A lysine at the end of a glycine-rich loop was the landmark of this binding site. It belonged to an archaeal adenylate kinase, an enzyme that uses this loop to hold the phosphates of ATP. Every structure and binding effect described here was computed, not measured.

Target sequence: MNLVLLGPPGTGKGTIAKFIETTFKCTHVSTGDLLRDEVAKKTEIGLKVEPIMKDGKLVSDSIVLDILKKRLNEFNGYFILDGFPRNLAQGKMLDHLLDELKISLDVVLEIDSPVDVIVKRLSARRQCVDCKRIYGLDVPSKNEGLCDDCGGKTILRADDKPEIVEKRLNLYNETTKPLSDFYNEKGLLVKVDGNRTLQEIFSEVEKTLKKFESD

Starting minibinder, 94 residues: SLFFDLMDSARNKLADILNDENLSEKEKEKKLEELYEQLRNFGDQFFGEDSEYANYMIDIIDQAIEEARAAGGKEDPKDVFDRVLGRFKKFIKQ

Co-folded model of the target and the binder:
């Protein structure tokens, strides 16, 4: 089963991708990991992107597709693609690449979470400055403002500030809606309710994806 | 390491903004917001959305801005950034 994973920031997409990888024996393919690997190995692509990345700039879609094409040509199995596509143009580019490689996309899984739920969850989240342990609504610290493990101060992360989260989620919804509609029109889109515990999400994902496990 | 090269770039950009005597406080705020957004978008593409390293980048720049402003110009923004980055070094594997 070849899968694309979509979801807003703050929904634990990476953790869900790992769960799917182990449960359905798919390989998690992250475009960020591929970019870092090319730079570390000083490949032709790595040398091209390194100065762009050192200046904090985004790598172009065409370079990302080149890296994906290279990885998928080496590959014999099923994949979970994470971090690309993120918008409609990228979705269409991915379709063309997969058609060129004679690879079928089986499902696009979207973690569906309302903005106000994500804002509430992240605004309650705290992280220890010393050991980086995370606390929140589901796992509160024993003493407010203090880490249970090391006694360090816990703080609200910059990205968890409500105004920052709302801005990012509104942008995500604006850019992802056309992409979701594109995949839905192709009969590939399946939504999972992200307003649950990770264990409940894992159970839902497993039930949902078993429908596509025909190989 | 590429993470620390990026942090050096962010360090210099932060100092350039805060030390620019030709910028109003409102203009500095806008440029700092742009820097913050640039780093978030890069972190999402390169390290992955919600990844530890993307989170560390954002936390470093946010704390450096906050502490540099609290210093009120009495401390070089680069020195403030270096102090903040130092608090994260043990979690950065390179």
């Amino acid at each position: 089963m070849n899968l694309v994973l979509l979801g807003p920031p703050g929904t634990g997409k990476g953790t869900i991708a790992k769960f799917i990888e182990t449960t359905f024996k798919c390989t998690h393919v992250s475009t960020g990991d591929l970019l870092r690997d090319e730079v570390a190995k000083k490949t032709e692509i790595g040398l091209k992107v390194e100065p762009i990345m050192k200046d904090g700039k985004l790598v172009s879609d065409s370079i990302v597709l080149d890296i994906l094409k290279k990885r998928l040509n080496e590959f014999n199995g099923y994949f979970i693609l994470d971090g690309f596509p993120r918008n409609l143009a990228q979705g269409k580019m991915l379709d063309h690449l997969l058609d060129e490689l004679k690879i079928s996309l089986d499902v696009v899984l979207e973690i569906d979470s309302p903005v106000d739920v994500i804002v509430k969850r992240l605004s309650a989240r705290r992280q220890c400055v010393d050991c980086k342990r995370i606390y929140g609504l589901d796992v509160p610290s024993k003493n407010e403002g203090l880490c249970d493990d090391c006694g360090g101060k816990t703080i609200l992360r910059a990205d968890d500030k409500p105004e920052i989260v709302e801005k990012r989620l509104n942008l995500y919804n604006e850019t992802t809606k056309p992409l979701s509609d594109f995949y839905n029109e192709k009969g590939l889109l399946v939504k999972v309710d992200g307003n649950r515990t990770l264990q409940e999400i894992f159970s839902e994902v497993e039930k949902t994806l078993k429908k596509f496990e025909s190989d | 390491s590429l993470f620390f090269d990026l942090m050096d770039s962010a360090r210099n950009k932060l100092a350039d903004i805060l030390n620019d005597e030709n910028l109003s406080e409102k203009e500095k705020e806008k440029k700092l917001e742009e820097l913050y957004e640039q780093l978030r978008n890069f972190g999402d593409q390169f390290f992955g959305e919600d990844s530890e390293y993307a989170n560390y980048m954002i936390d470093i720049i946010d704390q450096a801005i906050e502490e540099a402003r609290a210093a009120g110009g009495k401390e070089d923004p680069k020195d403030v950034f270096d102090r903040v980055l130092g608090r994260f070094k043990k979690f950065i594997k390179q």

In the starting model, binder helix 2 ran past the target's Arg36, Leu58 and Arg168, and the loop after it reached the landmark, target Lys13. Helix 1 met target Met53 to Asp55, while helices 3 and 4 covered target Arg157 and Lys132. Each round mutated the baseline, meaning the best design so far.

## Round 1: Q63Y and F91Q

According to the structural model, Q63Y with F91Q decreased binding. In helix 3, Tyr63 settled against target Ile155, which the glutamine had only grazed. In helix 4, Gln91 traded phenylalanine's packing against target Cys131 and Lys132 for a hydrogen bond to the Val129 backbone. Losing that ring may have outweighed the gains, though neither mutation was tested alone.

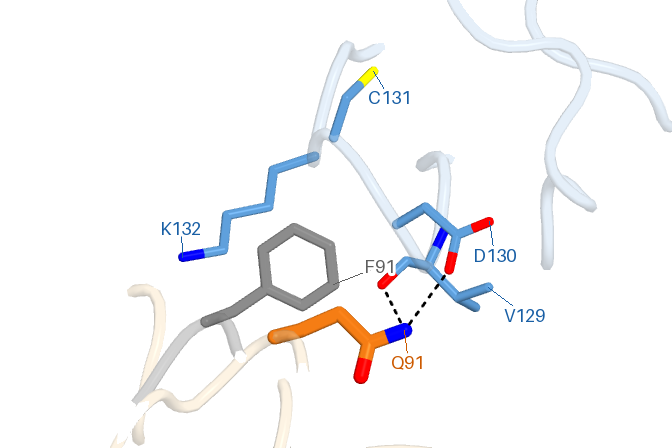
F91Q near target Val129, Cys131 and Lys132, with the old side chain gray, the new one orange and target residues blue. Each close-up shows one of several predicted models, with close polar atoms joined by dashes; some don't hold up in repeat predictions, and the text doesn't count them.

## Round 2: Q45M and F47A

For Q45M with F47A, the model reported greatly impaired binding. In helix 2, Gln45 had touched target Leu35, Leu58 and Val59 and hydrogen-bonded to the Val59 backbone. Methionine kept only Leu58 of these, adding a backbone hydrogen bond to target Gly32. Ala47 gave up the ring's contact with target Arg36, so either mutation could have been costly.

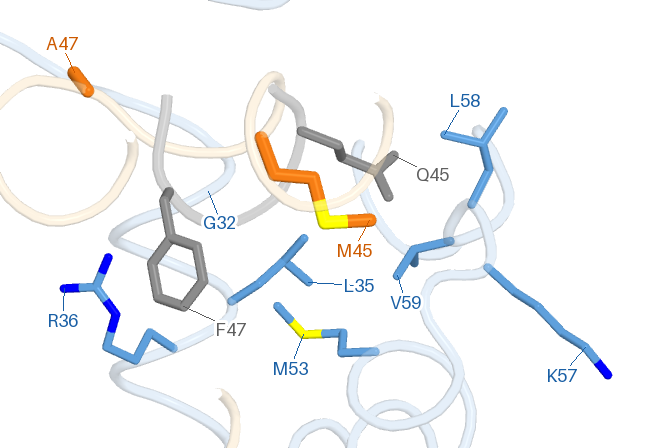
Q45M and F47A with target Gly32, Leu35, Arg36, Leu58 and Val59.

## Round 3: F47Q

Predicted affinity after F47Q stood below the baseline's. Glutamine left target Arg36 and merely brushed Ser30, Asp33 and Asp82, while the binder's neighboring Phe46 lost its backbone hydrogen bond to Arg36. An aromatic ring offers arginine a broad surface to lie against, which a flexible amide probably could not replace.

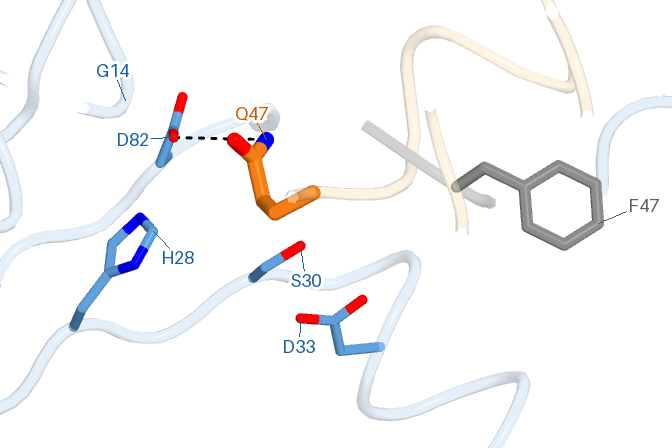
F47Q near target Ser30, Asp33 and Asp82, with the old binder laid onto the new pose.

## Round 4: E37Y

The E37Y variant was modelled as roughly equivalent to the baseline and was not kept. Glu37 in helix 2 had formed a salt bridge with target Lys167, whereas tyrosine only skimmed that residue, Ile164 and Arg168. The bridge may have been dispensable because binder Glu33 also paired with Lys167.

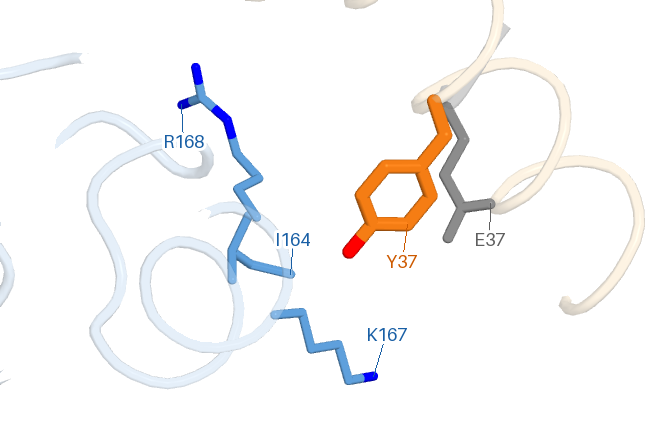
E37Y beside target Ile164, Lys167 and Arg168.

## Round 5: Q45G and D59Q

Q45G with D59Q was predicted to be highly detrimental to binding. The binder could not be placed reliably, so there were no new contacts to read. Glycine removed the side chain that had reached target Leu35, Leu58 and Val59, and it tends to destabilize helices. Gln59, in helix 3, lacked the charge that had paired with target Arg157. Either loss might have mattered.

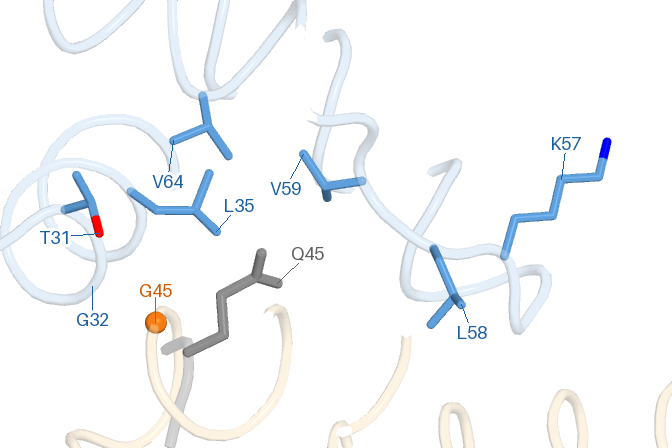
Q45G with target Leu35, Leu58 and Val59.

## Round 6: R40K

When R40K was applied, computed binding went down. Arg40 in helix 2 had made a salt bridge to target Asp159 while resting against target Arg168, despite their like charges. Lysine stayed beside Arg168 but lost the bridge. Positive charge alone was apparently insufficient without arginine's longer reach and broad guanidinium group.

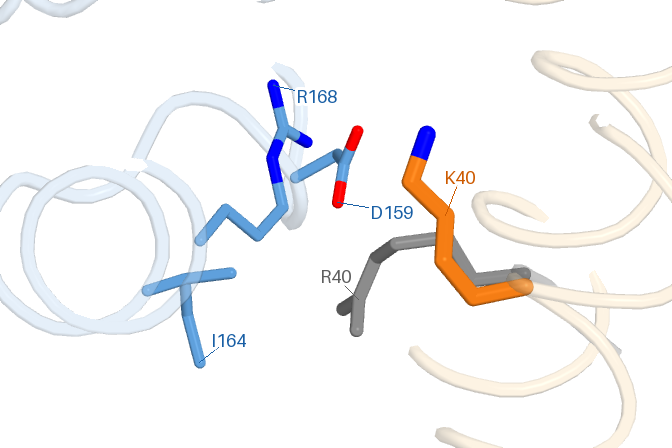
R40K among target Asp159, Ile164 and Arg168.

## Round 7: F88L

In the structural model, F88L decreased binding. Phe88 in helix 4 had leaned on target Lys132, but leucine found no lasting partner. Binder Phe91 also slipped off target Cys131, and binder Asp59 lost its bridge to target Arg157. A ring's length may have been needed to span the gap here.

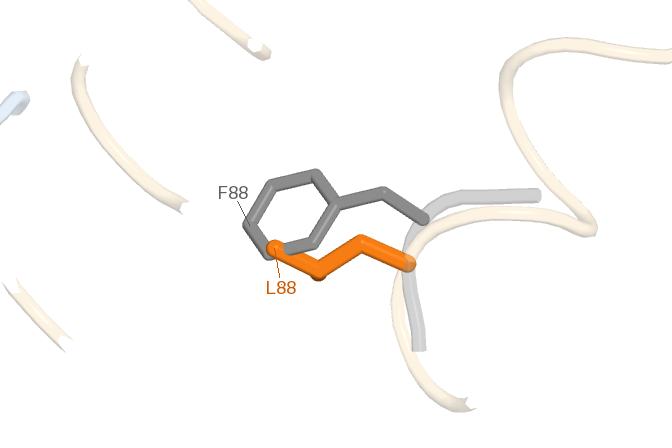
F88L with the old binder laid onto the new pose and no target residue near enough to draw.

## Round 8: R40I

The model's verdict on R40I was impaired binding. Isoleucine still touched target Arg168 and removed the like-charge pairing, but it could not bridge to target Asp159, and the binder shifted position. Lysine had lost the same bridge, suggesting that it was worth more than relief from the repulsion.

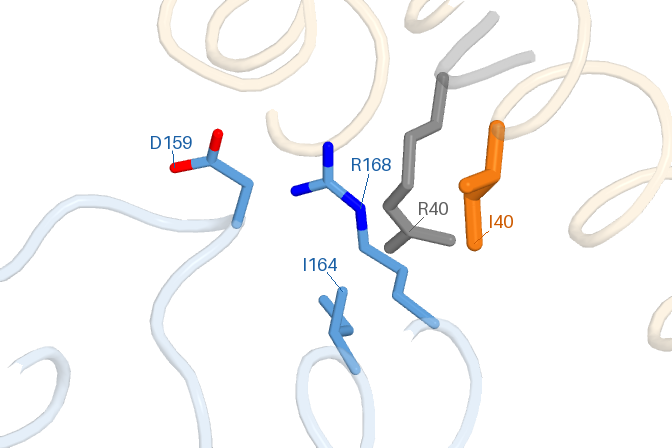
R40I with target Asp159, Ile164 and Arg168.

## Round 9: L6I and F47Y

After L6I and F47Y, predicted affinity stood above the baseline's, and both were carried forward. In helix 1, Ile6 sat against target Lys54, where leucine had made only glancing contact, and nearby binder Ser9 gained a hydrogen bond to target Asp55. Tyr47 preserved the aromatic contact with target Arg36. The visible gains lay in helix 1, but the credit could not be divided.

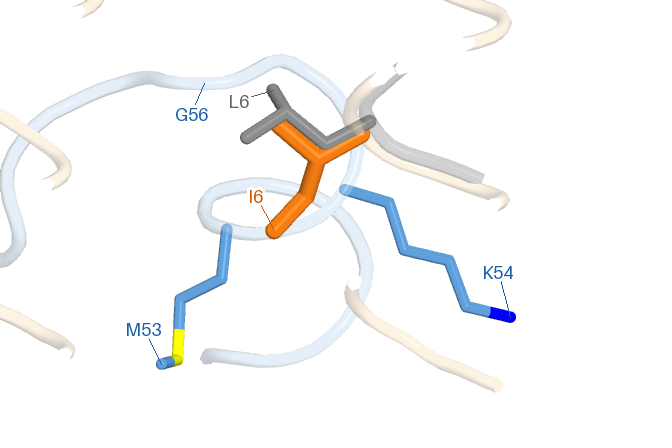
L6I beside target Met53, Lys54 and Gly56.

## Round 10: D5N and D62K

Set against the new baseline, the D5N and D62K variant was predicted to bind about equally well, and it was set aside. Asn5 in helix 1 still touched target Lys54 but gave up the salt bridge. Position 62 in helix 3 stayed against target Ala158 despite its reversed charge. Neither acid appeared essential, unless opposing effects cancelled.

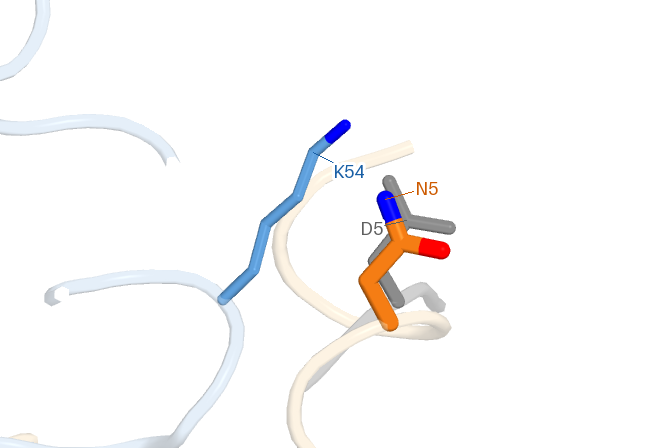
D5N next to target Lys54.

## Round 11: D5H

D5H was computed to be essentially neutral for binding, so Asp5 stayed. Like asparagine, histidine maintained contact with target Lys54 without a salt bridge. Ion pairs often contribute little where water competes for both partners, which may have been the case here.

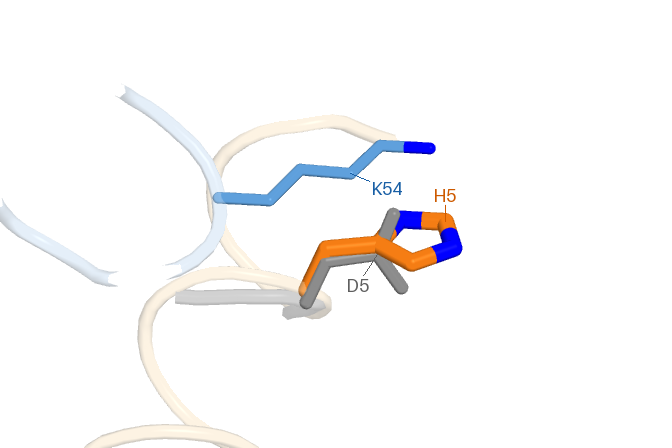
D5H next to target Lys54.

## Round 12: F46L

With F46L applied, predicted binding went up, giving a new baseline. Phe46 in helix 2 had lain against target Leu35, Arg36 and Met53. Leucine let go of Leu35 but kept the others, along with the backbone hydrogen bond to Arg36, and binder Phe42 gained contact with target Leu58. The smaller side chain may have let the helix seat more comfortably.

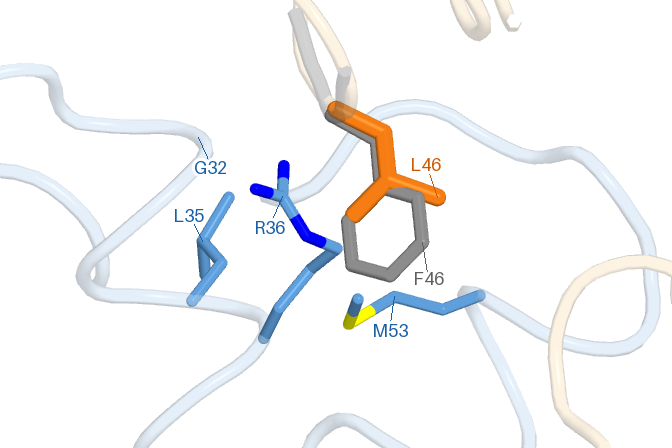
F46L among target Gly32, Leu35, Arg36 and Met53.

## Round 13: E49Q

According to the model, E49Q left binding about the same, and it was not adopted. This binder loop residue exchanged its salt bridge with target Lys13 for hydrogen bonds to the backbone of target Gly7 and Pro8, plus contact with Pro9. Binder Asp50 also picked up a bridge to target Arg168. These gains plausibly offset the lost ion pair.

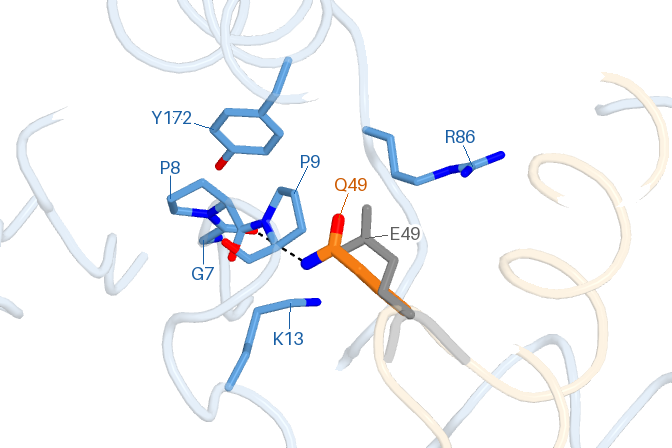
E49Q with target Gly7, Pro8, Pro9 and Lys13.

## Round 14: L46N

For L46N, the model returned improved binding, and asparagine entered the baseline. It gave up leucine's contact with target Met53, but stayed against target Arg36 and added a side-chain hydrogen bond to it alongside the backbone one. An amide oxygen is a good acceptor for arginine, so a compact polar group seemed to suit this spot better than either hydrophobic residue.

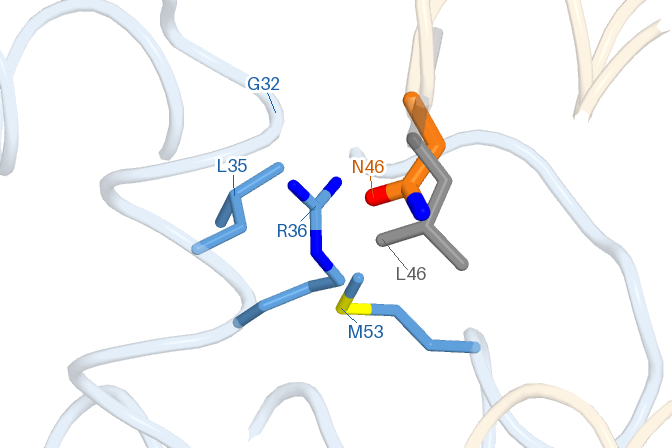
L46N among target Gly32, Leu35, Arg36 and Met53.

## Round 15: L2E and K13R

Computed affinity after L2E and K13R fell far below the baseline's. Glu2 still reached target Arg36 but lost leucine's contacts with Met53 and Lys54. The binder's own Lys13 had held target Asp55 through a salt bridge and a hydrogen bond to its backbone, and arginine made neither. Both mutations loosened helix 1's hold on the same stretch of target, so both may have contributed.

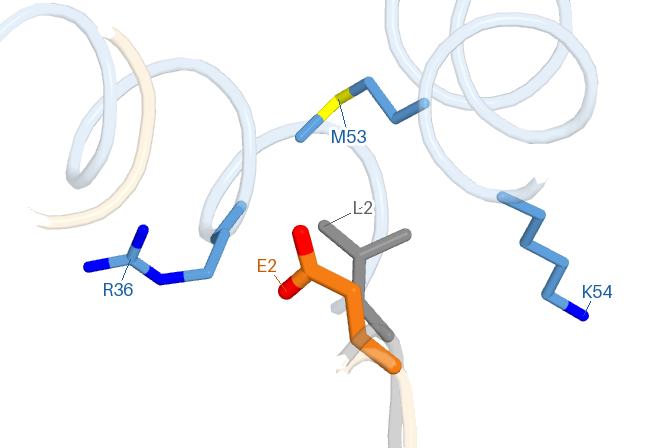
L2E near target Arg36, Met53 and Lys54.

## Round 16: E49N and R87W

The E49N and R87W variant was modelled as a much weaker binder than the baseline. Asn49 lost the bridge to target Lys13, instead bonding to the target's Gly7 backbone and touching Pro9, much as glutamine had. In helix 4, Arg87 had scarcely reached target Lys132, and tryptophan made no consistent contact. Binder Phe42 also came away from target Lys57 and Leu58, but the contacts did not clearly explain so large a drop.

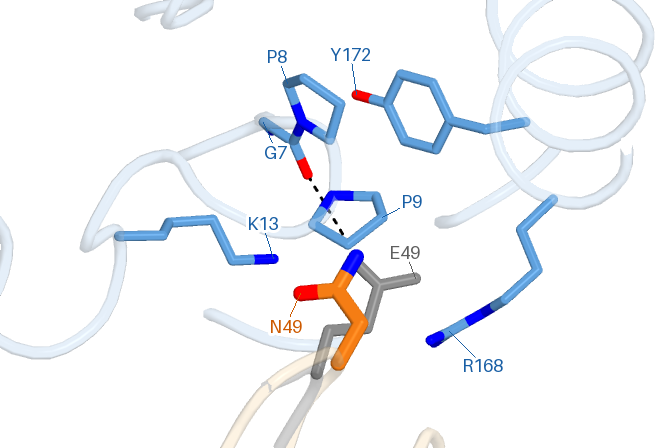
E49N with target Gly7, Pro8, Pro9 and Lys13.

## Round 17: D5T and R40W

D5T with R40W was predicted to be severely detrimental. Thr5 stayed against target Lys54 and Trp40 against target Arg168, but the salt bridges to target Lys54 and Asp159 both disappeared. Position 5 had tolerated other substitutions and position 40 had not, making the bulky tryptophan the likelier cause, although this round did not isolate it.

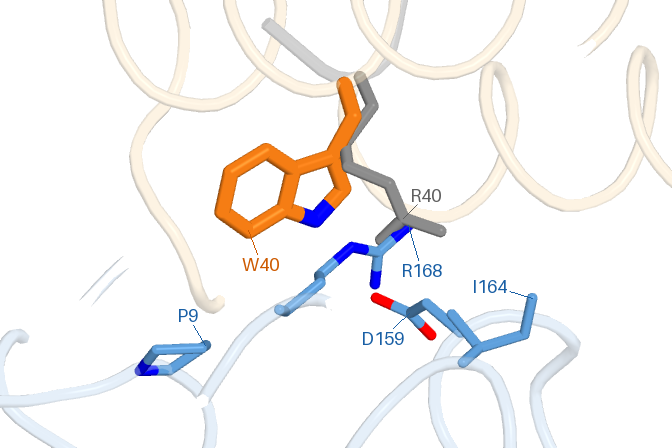
R40W among target Pro9, Asp159, Ile164 and Arg168.

## Round 18: L39Y and F88Y

Once L39Y and F88Y were applied, modelled binding went up, and both were kept. Leu39 in helix 2 had lacked a regular target partner, whereas tyrosine lay against target Gly56 and hydrogen-bonded to the Asp55 backbone. Tyr88 retained a ring against target Lys132. The added reach at position 39 offered a plausible explanation, but the mutations were only tested together.

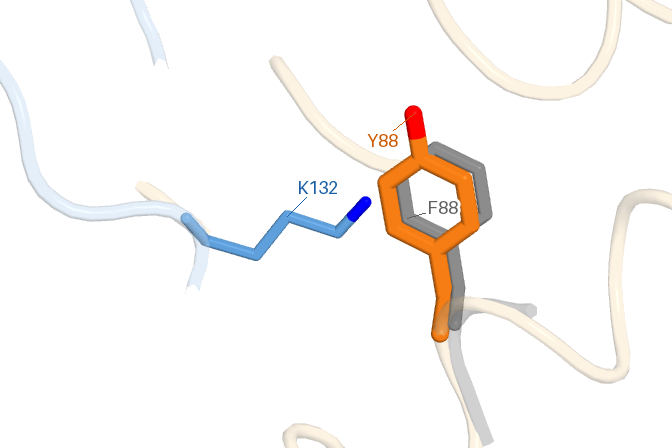
F88Y beside target Lys132.

## What this target wanted

The best design came from round 18 and was predicted to bind far better than the start, with a confidently modelled interface. It carried L6I, L39Y, F46N (by way of leucine), F47Y and F88Y.

Final sequence: SLFFDIMDSARNKLADILNDENLSEKEKEKKLEELYEQYRNFGDQNYGEDSEYANYMIDIIDQAIEEARAAGGKEDPKDVFDRVLGRYKKFIKQ

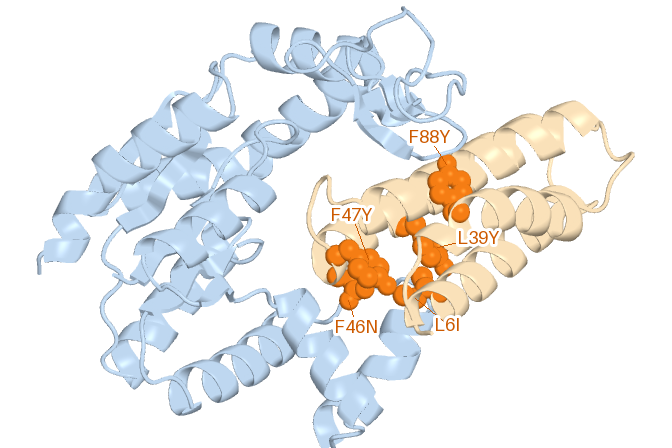
The whole final complex, with the target pale blue, the binder pale orange and side chains that differ from the start as orange spheres.

The predictions favored an interface centered on binder helix 2. They preferred arginine at position 40 to bridge to target Asp159, and a small amide at 46 beside an aromatic ring at 47, both engaging target Arg36. They also preferred a ring at 88 against target Lys132.

With less certainty, because the evidence came from paired mutations, they favored binder Gln45 beside target Leu58 and binder Phe91 against target Cys131 and Lys132. The same held around the target's Lys54 to Gly56 stretch, where the best design placed hydrophobic Leu2 and Ile6, positively charged Lys13 and hydrogen-bonding Tyr39.

Salt bridges were unequal in the models: those from binder positions 5, 37 and 49 could each be given up at little cost with a suitable replacement. What the predictions argued against was replacing Arg40, even with lysine, or removing the rings at 47 and 88, and probably also disturbing Gln45 or helix 1's hold on target Asp55.